Side-chain swaps in a minibinder against a Streptomyces RICIN domain-containing protein

The target was a RICIN domain-containing protein from Streptomyces.

Target sequence: MRSSRLGLTAAILLALALGTATPASAAPNDGAITTLRATSYNACLDGNQAGRTYVSDCDRNNSYHRWQWIARGDGFQLRSQGTGRCLADDGSRIVTRTCNTGDLRQIWLANDAEFDEGYVQLLNNATSRYLAYASDIGLTGVTQHESYGWFPEAI

Starting binder sequence: GLTEEEKEVLYFYLEKFKQGIEEDDIFYMAYPKEHIGQIFDDDEEIKKILKKMKPKLEEVYEYNGLEMYEKFNEAKDEFREIVEELEKYVDNS

The predicted pose of the binder on its target:
């Protein structure tokens, strides 16, 4: 947390000193609609009307692969364009459920990757677990042990 | 052989497989396979063992979703045997 406050002060000074040249951020702007592609595979976060999530071959024309980033404090809700439901860690699984701004299980902190690789790590604000995948069988999950990278790619 | 550092990595993931099996956590049964395959992509025996895992993980996932618990447990037991095969390879390396 100290880096974000000191980084904000330093980033403001750097932005003013450098004009428009600010470090690239992988996190999209509020309201942006992107896919979320696993960094290691052509596998995109997907979710159906029943609230189940998984990863499947990326298709930007598939509304179930499109997620709207909605800023909420220091993090984001991720609302499926296909279902209107928000991504959540329910304590055991990754689901989508009715969007609720008071539900920290739907709030994701987008941690930038080192070295500006263009991806984020998505840390759940309530559970402190990273959004993860096992692309071999299309499974989503969460873990505290390792971070996973996701490319947010604009449509 | 495997180096001591390589064995430590493999034992870490073997522990995660075992946690997944014990807790019926399909994600923990599945996710270590991908990491091991990436790290040990030049080990032919590890690759052969990991290849056996995929069809069993697919069965575990399917039978859990269908609530076919006897078949789920049978597939899980078969998956456990493959995990034990990997552990024996690591132990003997």
């Amino acid at each position: 947390m100290r880096s974000s406050r000191l980084g904000l002060t330093a980033a403001i000074l750097l932005a003013l000193a450098l004009g428009t040249a600010t470090p690239a951020s992988a996190a999209p702007n509020d309201g942006a609609i992107t896919t979320l592609r696993a960094t290691s595979y052509n596998a995109c976060l997907d979710g159906n009307q029943a609230g189940r999530t998984y990863v499947s071959d990326c298709d930007r024309n598939n509304s179930y692969h499109r997620w709207q980033w909605i800023a909420r404090g220091d993090g984001f809700q991720l609302r499926s364009q296909g279902t209107g439901r928000c991504l959540a860690d329910d304590g055991s699984r990754i689901v989508t459920r009715t969007c609720n701004t008071g539900d920290l299980r739907q709030i994701w902190l987008a941690n930038d990757a080192e070295f500006d690789e263009g991806y984020v790590q998505l840390l759940n604000n309530a559970t402190s677990r990273y959004l993860a995948y096992a692309s071999d069988i299309g499974l989503t999950g969460v873990t505290q042990h390792e971070s996973y990278g996701w490319f947010p790619e604009a449509i | 052989g495997l180096t001591e550092e390589e064995k430590e990595v493999l034992y870490f993931y073997l522990e995660k497989f075992k946690q997944g099996i014990e807790e019926d956590d399909i994600f923990y049964m599945a996710y270590p396979k991908e990491h091991i395959g990436q790290i040990f992509d030049d080990d032919e025996e590890i690759k052969k063992i990991l290849k056996k895992m995929k069809p069993k993980l697919e069965e575990v996932y399917e039978y859990n979703g269908l609530e076919m618990y006897e078949k789920f447990n049978e597939a899980k037991d078969e998956f456990r045997e493959i995990v034990e095969e990997l552990e024996k390879y690591v132990d003997n390396s």

All structures and outcomes described here were predicted by computation, and none was measured in an experiment.

The first mutant combined Y13L, F27Q and E34G. In the starting binder, Y13 hydrogen-bonded to target E146, F27 lay against target A132 to A134 and L139 to G141, and E34 hydrogen-bonded to target Y41 and S135. The mutant underperformed badly in silico and could not be placed reliably on the target. Losing the ring at 27, losing hydrogen bonds or loosening the second helix with glycine could each have contributed.

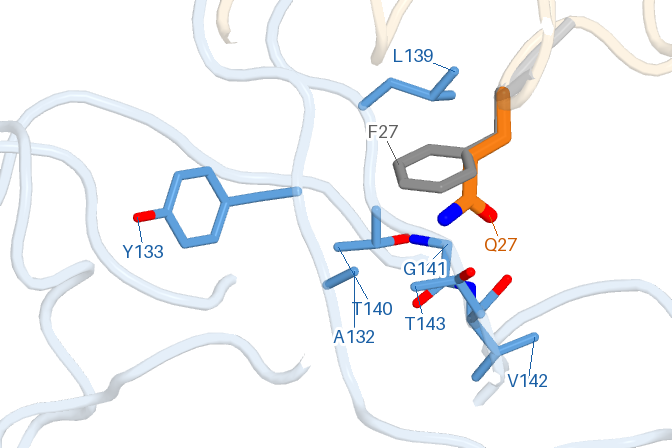
F27Q laid onto the starting pose, with the old side chain gray, the new one orange and target residues, including A132, Y133 and L139, blue. In every panel, a dashed line is a polar contact in that particular model; only those that persist from model to model count as bonds in the text.

K33L replaced a lysine on the binder's second helix that formed a salt bridge with target D136. Predicted binding was essentially unchanged, and the starting design remained the current lead. Leucine still rested against D136, suggesting that the charge pair added little or that packing made up for it.

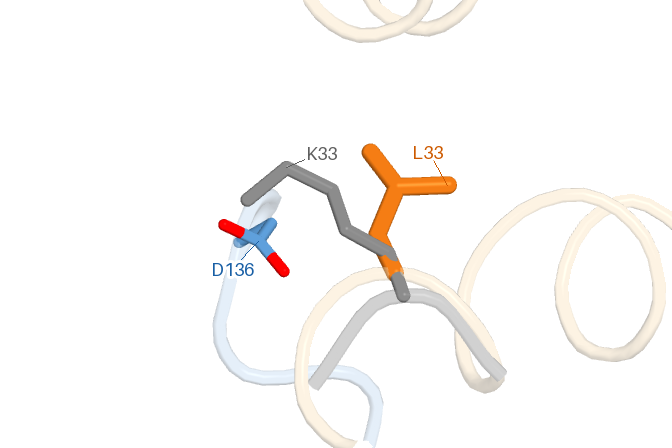
K33L beside target D136.

On the third helix, E58Y exchanged a glutamate that only grazed target I137. The swap was expected to hurt binding. No dependable pose emerged, so the contacts offered no explanation, although a rigid ring may have been hard to accommodate there.

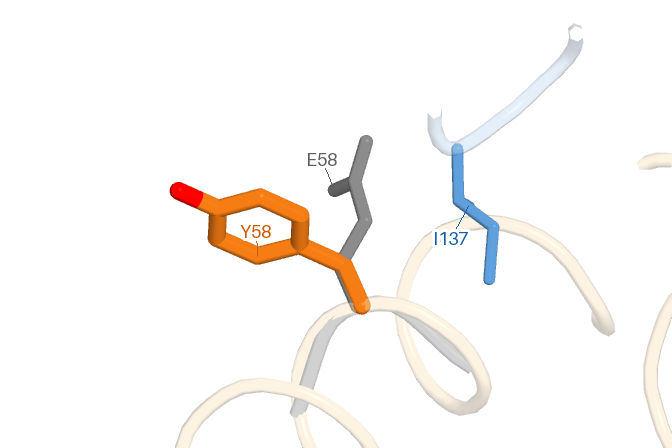
E58Y laid onto the starting pose, near target I137.

The next mutant carried H35A, E58M and E67K. Binder H35 had touched target E146 and hydrogen-bonded to Y148, E58 sat at the edge of target I137, and E67 lay in a loop without lasting target contact. Together the swaps were predicted to stabilize the complex greatly, and the mutant became the current lead. M58 packed against I137, while A35 and K67 made no steady contact. The binder shifted, giving up packing by I26 and A30 but gaining hydrogen bonds from E23 to target Q144 and H145 and from D25 to target T143. Flexible, nonpolar methionine plausibly suited I137 better than glutamate or tyrosine, and the smaller residue at 35 may have allowed the shift, but no swap was tested alone.

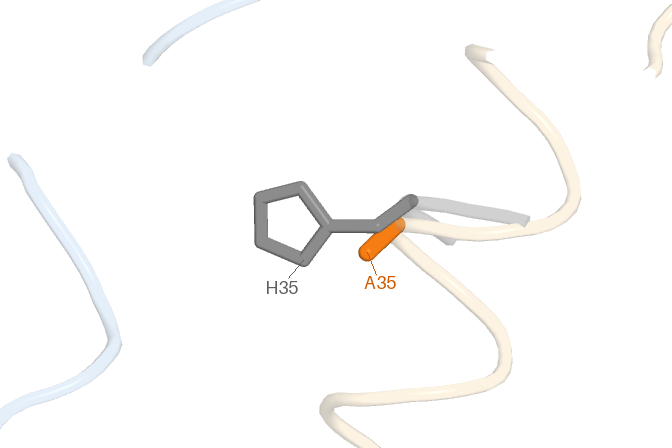
H35A with the old binder laid onto the new pose and no target residue close enough to draw.

F27W and Y61F altered two binder rings. F27 covered its patch around target A132 and G141, while Y61, on the third helix, lay against target R93 and L139 and hydrogen-bonded to R93. This pair underperformed the current lead in silico. W27 kept the patch and reached target T143, but binder D25 lost its packing there, and both E23 and D25 lost hydrogen bonds to target Q144. F61 moved to target A134 and I137. Tryptophan may have crowded D25, or the missing hydroxyl may have released R93; new first-helix contacts with target E114 and F115 evidently did not compensate.

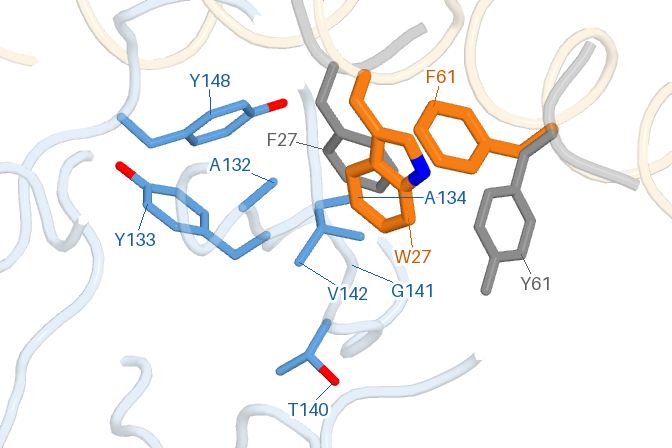
F27W and Y61F with target residues including A132, Y133, A134 and Y148.

F27T changed only the phenylalanine on that patch, whose backbone also hydrogen-bonded to target Y148. It was predicted to impair binding severely. The mutant had no trustworthy pose, probably because a short, polar side chain could not cover the surface that the ring had buried.

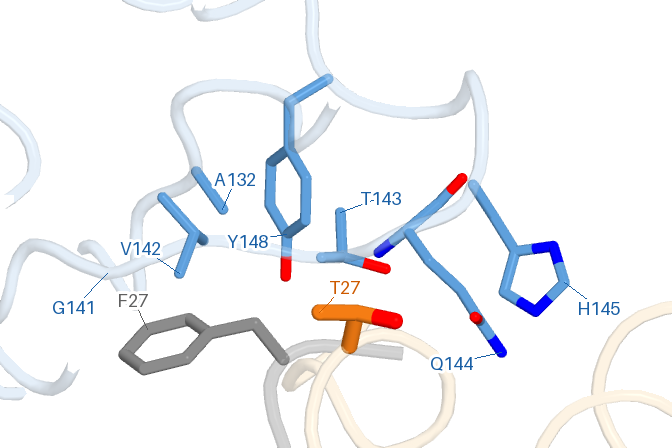
F27T laid onto the current lead's pose, near target A132, G141, T143 and Y148.

D25E, F27N and F40L came together. Besides the ring at 27, they replaced two binder loop residues: D25, which hydrogen-bonded to target T143 and the Q144 backbone, and F40, which leaned on target R5. The combination was predicted to destabilize the complex greatly, and its placement was uncertain. The result fitted the other polar replacements of F27, though the loop swaps could have shared the blame.

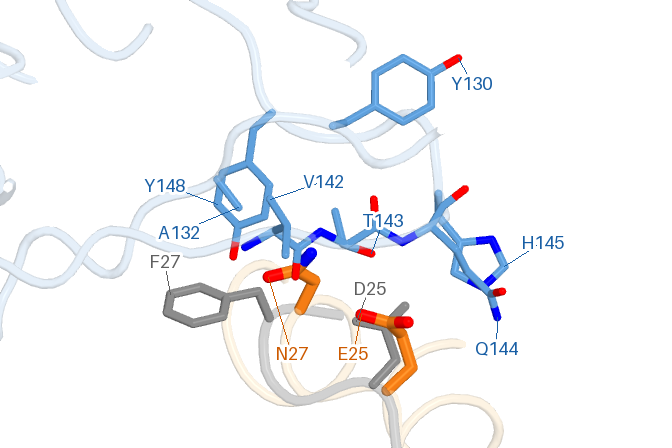
F27N and D25E laid onto the current lead's pose, near target A132, T143, Q144 and Y148.

Y61M replaced only the tyrosine that met target R93 and L139. The swap was expected to hurt. Methionine kept L139 and reached I137 but left R93, and the binder shifted, gaining contacts with target E146 while losing hydrogen bonds from its own E23 and D25. Since phenylalanine had also left R93, tyrosine's combination of ring and hydroxyl may have helped hold the pose.

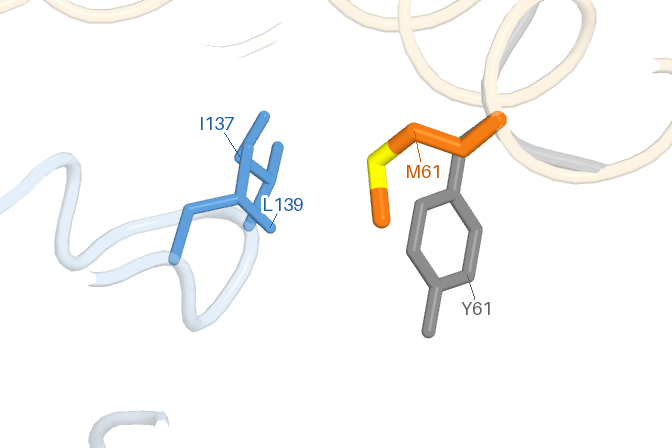
Y61M near target I137 and L139, with the old binder laid onto the new pose.

Q19E and A30V changed two marginal contacts: Q19 on the first helix brushed target H145, and A30 on the second brushed target Y148. The mutant outperformed the current lead in silico and took its place. E19 still only skimmed H145, whereas V30 settled against target A134; some contacts with target R5 and L6 disappeared. Valine probably filled a small nonpolar gap, although an effect of the new charge at 19 could not be excluded.

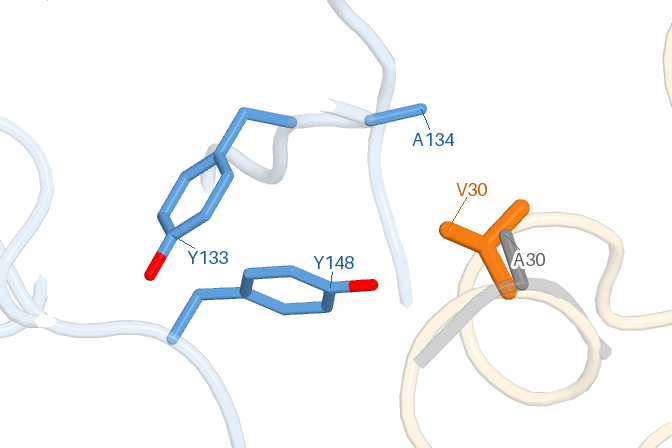
A30V with target Y133, A134 and Y148.

Y28R and D41E replaced a second-helix tyrosine lying on target H145 and S147 and a loop aspartate paired with target R5. A large loss of binding was predicted. R28 touched and hydrogen-bonded to H145 but left S147, and E41 had no steady partner. Binder Y31 also lost its hold on target S147 and Y148, and E23 its bond to target Q144. The flat ring at 28 may have supported these neighbors, but the broken salt bridge could also have mattered.

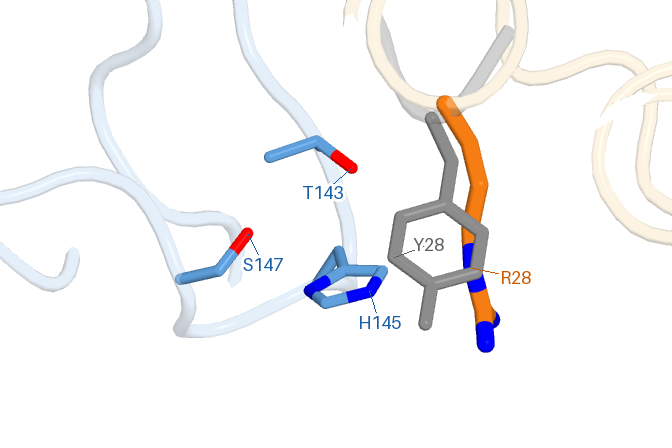
Y28R with target T143, H145 and S147.

Q38M exchanged a second-helix glutamine that touched target S40 and Y41 and hydrogen-bonded to R5 and the S40 backbone. The swap was expected neither to help nor to hurt appreciably, and it was not kept. Methionine preserved the packing without the hydrogen bonds, and binder E34 slipped off Y41, suggesting that these lost contacts were worth little on balance.

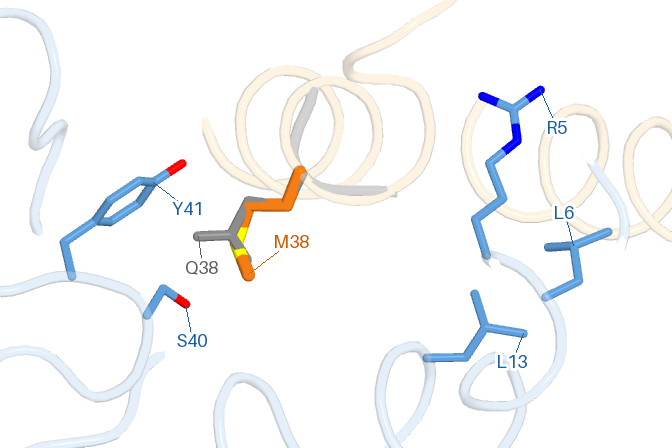
Q38M with target residues including R5, S40 and Y41.

D25E, this time alone, lengthened the loop aspartate that bonded to target T143 and the Q144 backbone. The mutant underperformed the current lead by a wide margin in silico, with no reliable pose. Because the charge was unchanged, the likely cause was geometry: an extra methylene could have carried the carboxylate past its partners.

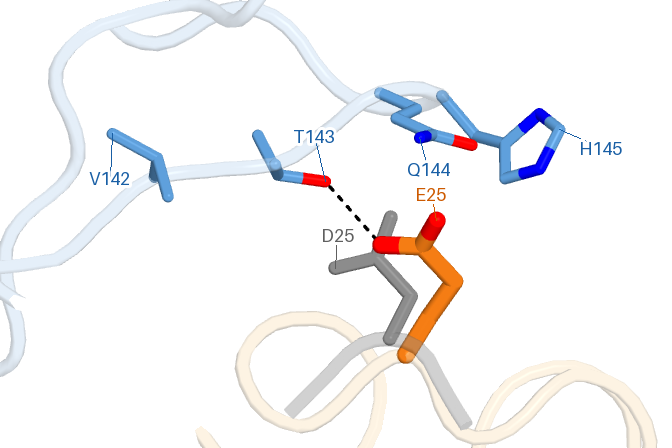
D25E with target V142, T143, Q144 and H145.

V60L enlarged a third-helix residue with no lasting target contact. It was predicted to improve binding, and this mutant became the current lead. L60 also stayed off the target, but binder E6 and F40 regained target R5, and binder E34 gained a hydrogen bond to the target's D136 backbone. No direct contact explained the gain; leucine, which favors helices more than valine does, may have steadied the binder's fold.

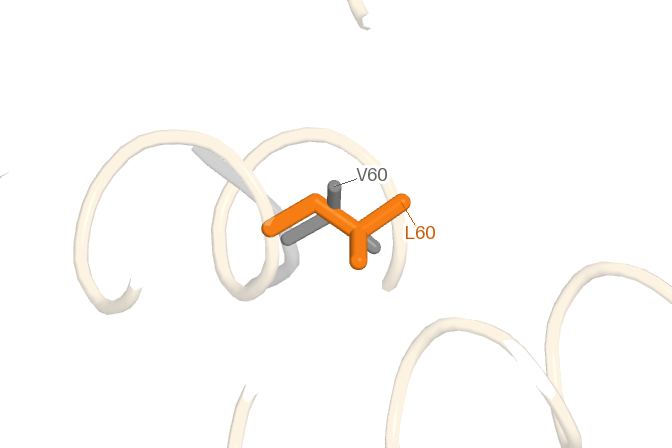
V60L, with no target residue close enough to draw.

V30A and A35H restored two starting residues, where V30 had pressed on target A134 and A35 had no steady partner. The reversal was predicted to destabilize the complex. A30 only skimmed target A134 and Y148, H35 grazed target S40 without recovering its original contacts, and the contacts gained with V60L vanished. This was consistent with useful packing by valine, but did not separate the two positions.

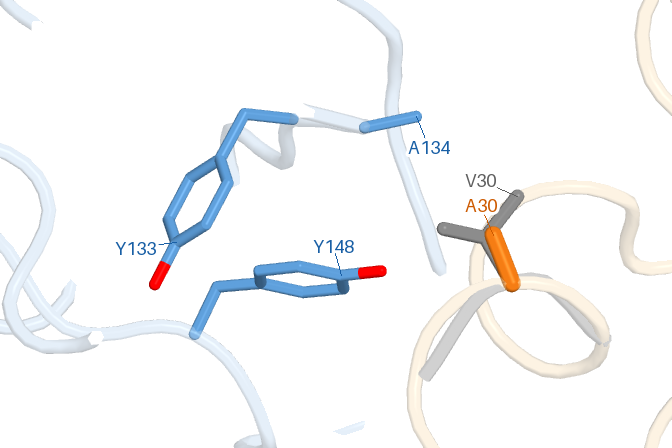
V30A with target Y133, A134 and Y148.

V30T and D43I replaced the same valine on target A134 and a loop aspartate at the fringe of target R5. These swaps were expected to hurt greatly, and no convincing pose was found. Threonine has nearly valine's shape, so burying its hydroxyl may have been costly, as may removing a negative charge near R5.

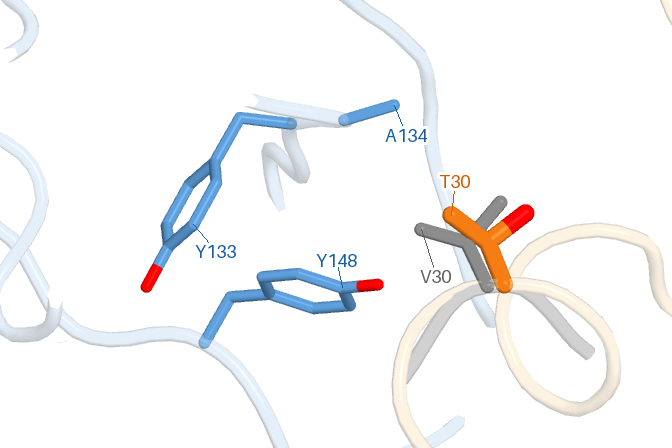
V30T laid onto the current lead's pose, near target Y133, A134 and Y148.

The best design carried Q19E, A30V, H35A, E58M, V60L and E67K. It far outperformed the starting binder in silico, and its interface was predicted with confidence.

Final binder sequence: GLTEEEKEVLYFYLEKFKEGIEEDDIFYMVYPKEAIGQIFDDDEEIKKILKKMKPKLMELYEYNGLKMYEKFNEAKDEFREIVEELEKYVDNS

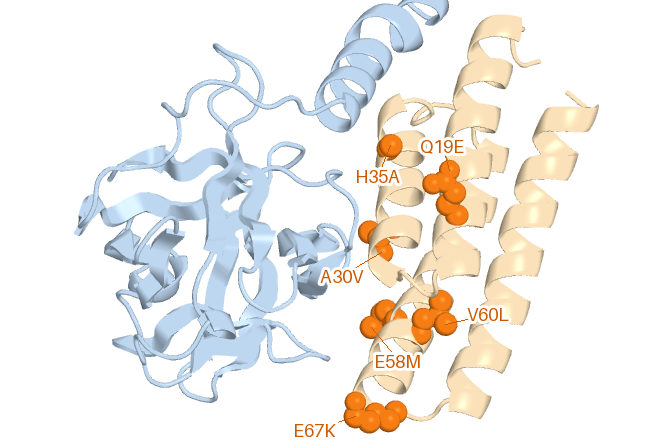
The final complex, with the target pale blue, the binder pale orange and side chains that differ from the start as orange spheres.

The predictions favored a binder anchored by phenylalanine at 27, covering target A132 to A134, L139 to G141 and Y148. They also favored the short aspartate at 25, bonded to target T143 and Q144, and tyrosine at 61, against target R93 and L139. Single swaps supported each of these choices, as well as leucine at 60, away from the interface. Evidence from combined swaps pointed less firmly to valine at 30 on target A134, methionine at 58 on target I137, tyrosine at 28 on target H145 and S147, and a small residue at 35. Hydrogen bonds from binder E23 to target Q144 and H145 accompanied the better designs, while positions 33 and 38 tolerated nonpolar replacements.

The clearest changes to avoid were a small or polar side chain at 27, a longer acid at 25 and the loss of tyrosine at 61. Tyrosine at 58 was also disfavored, and tryptophan at 27, arginine at 28 and threonine at 30 each appeared only in combinations predicted to impair binding.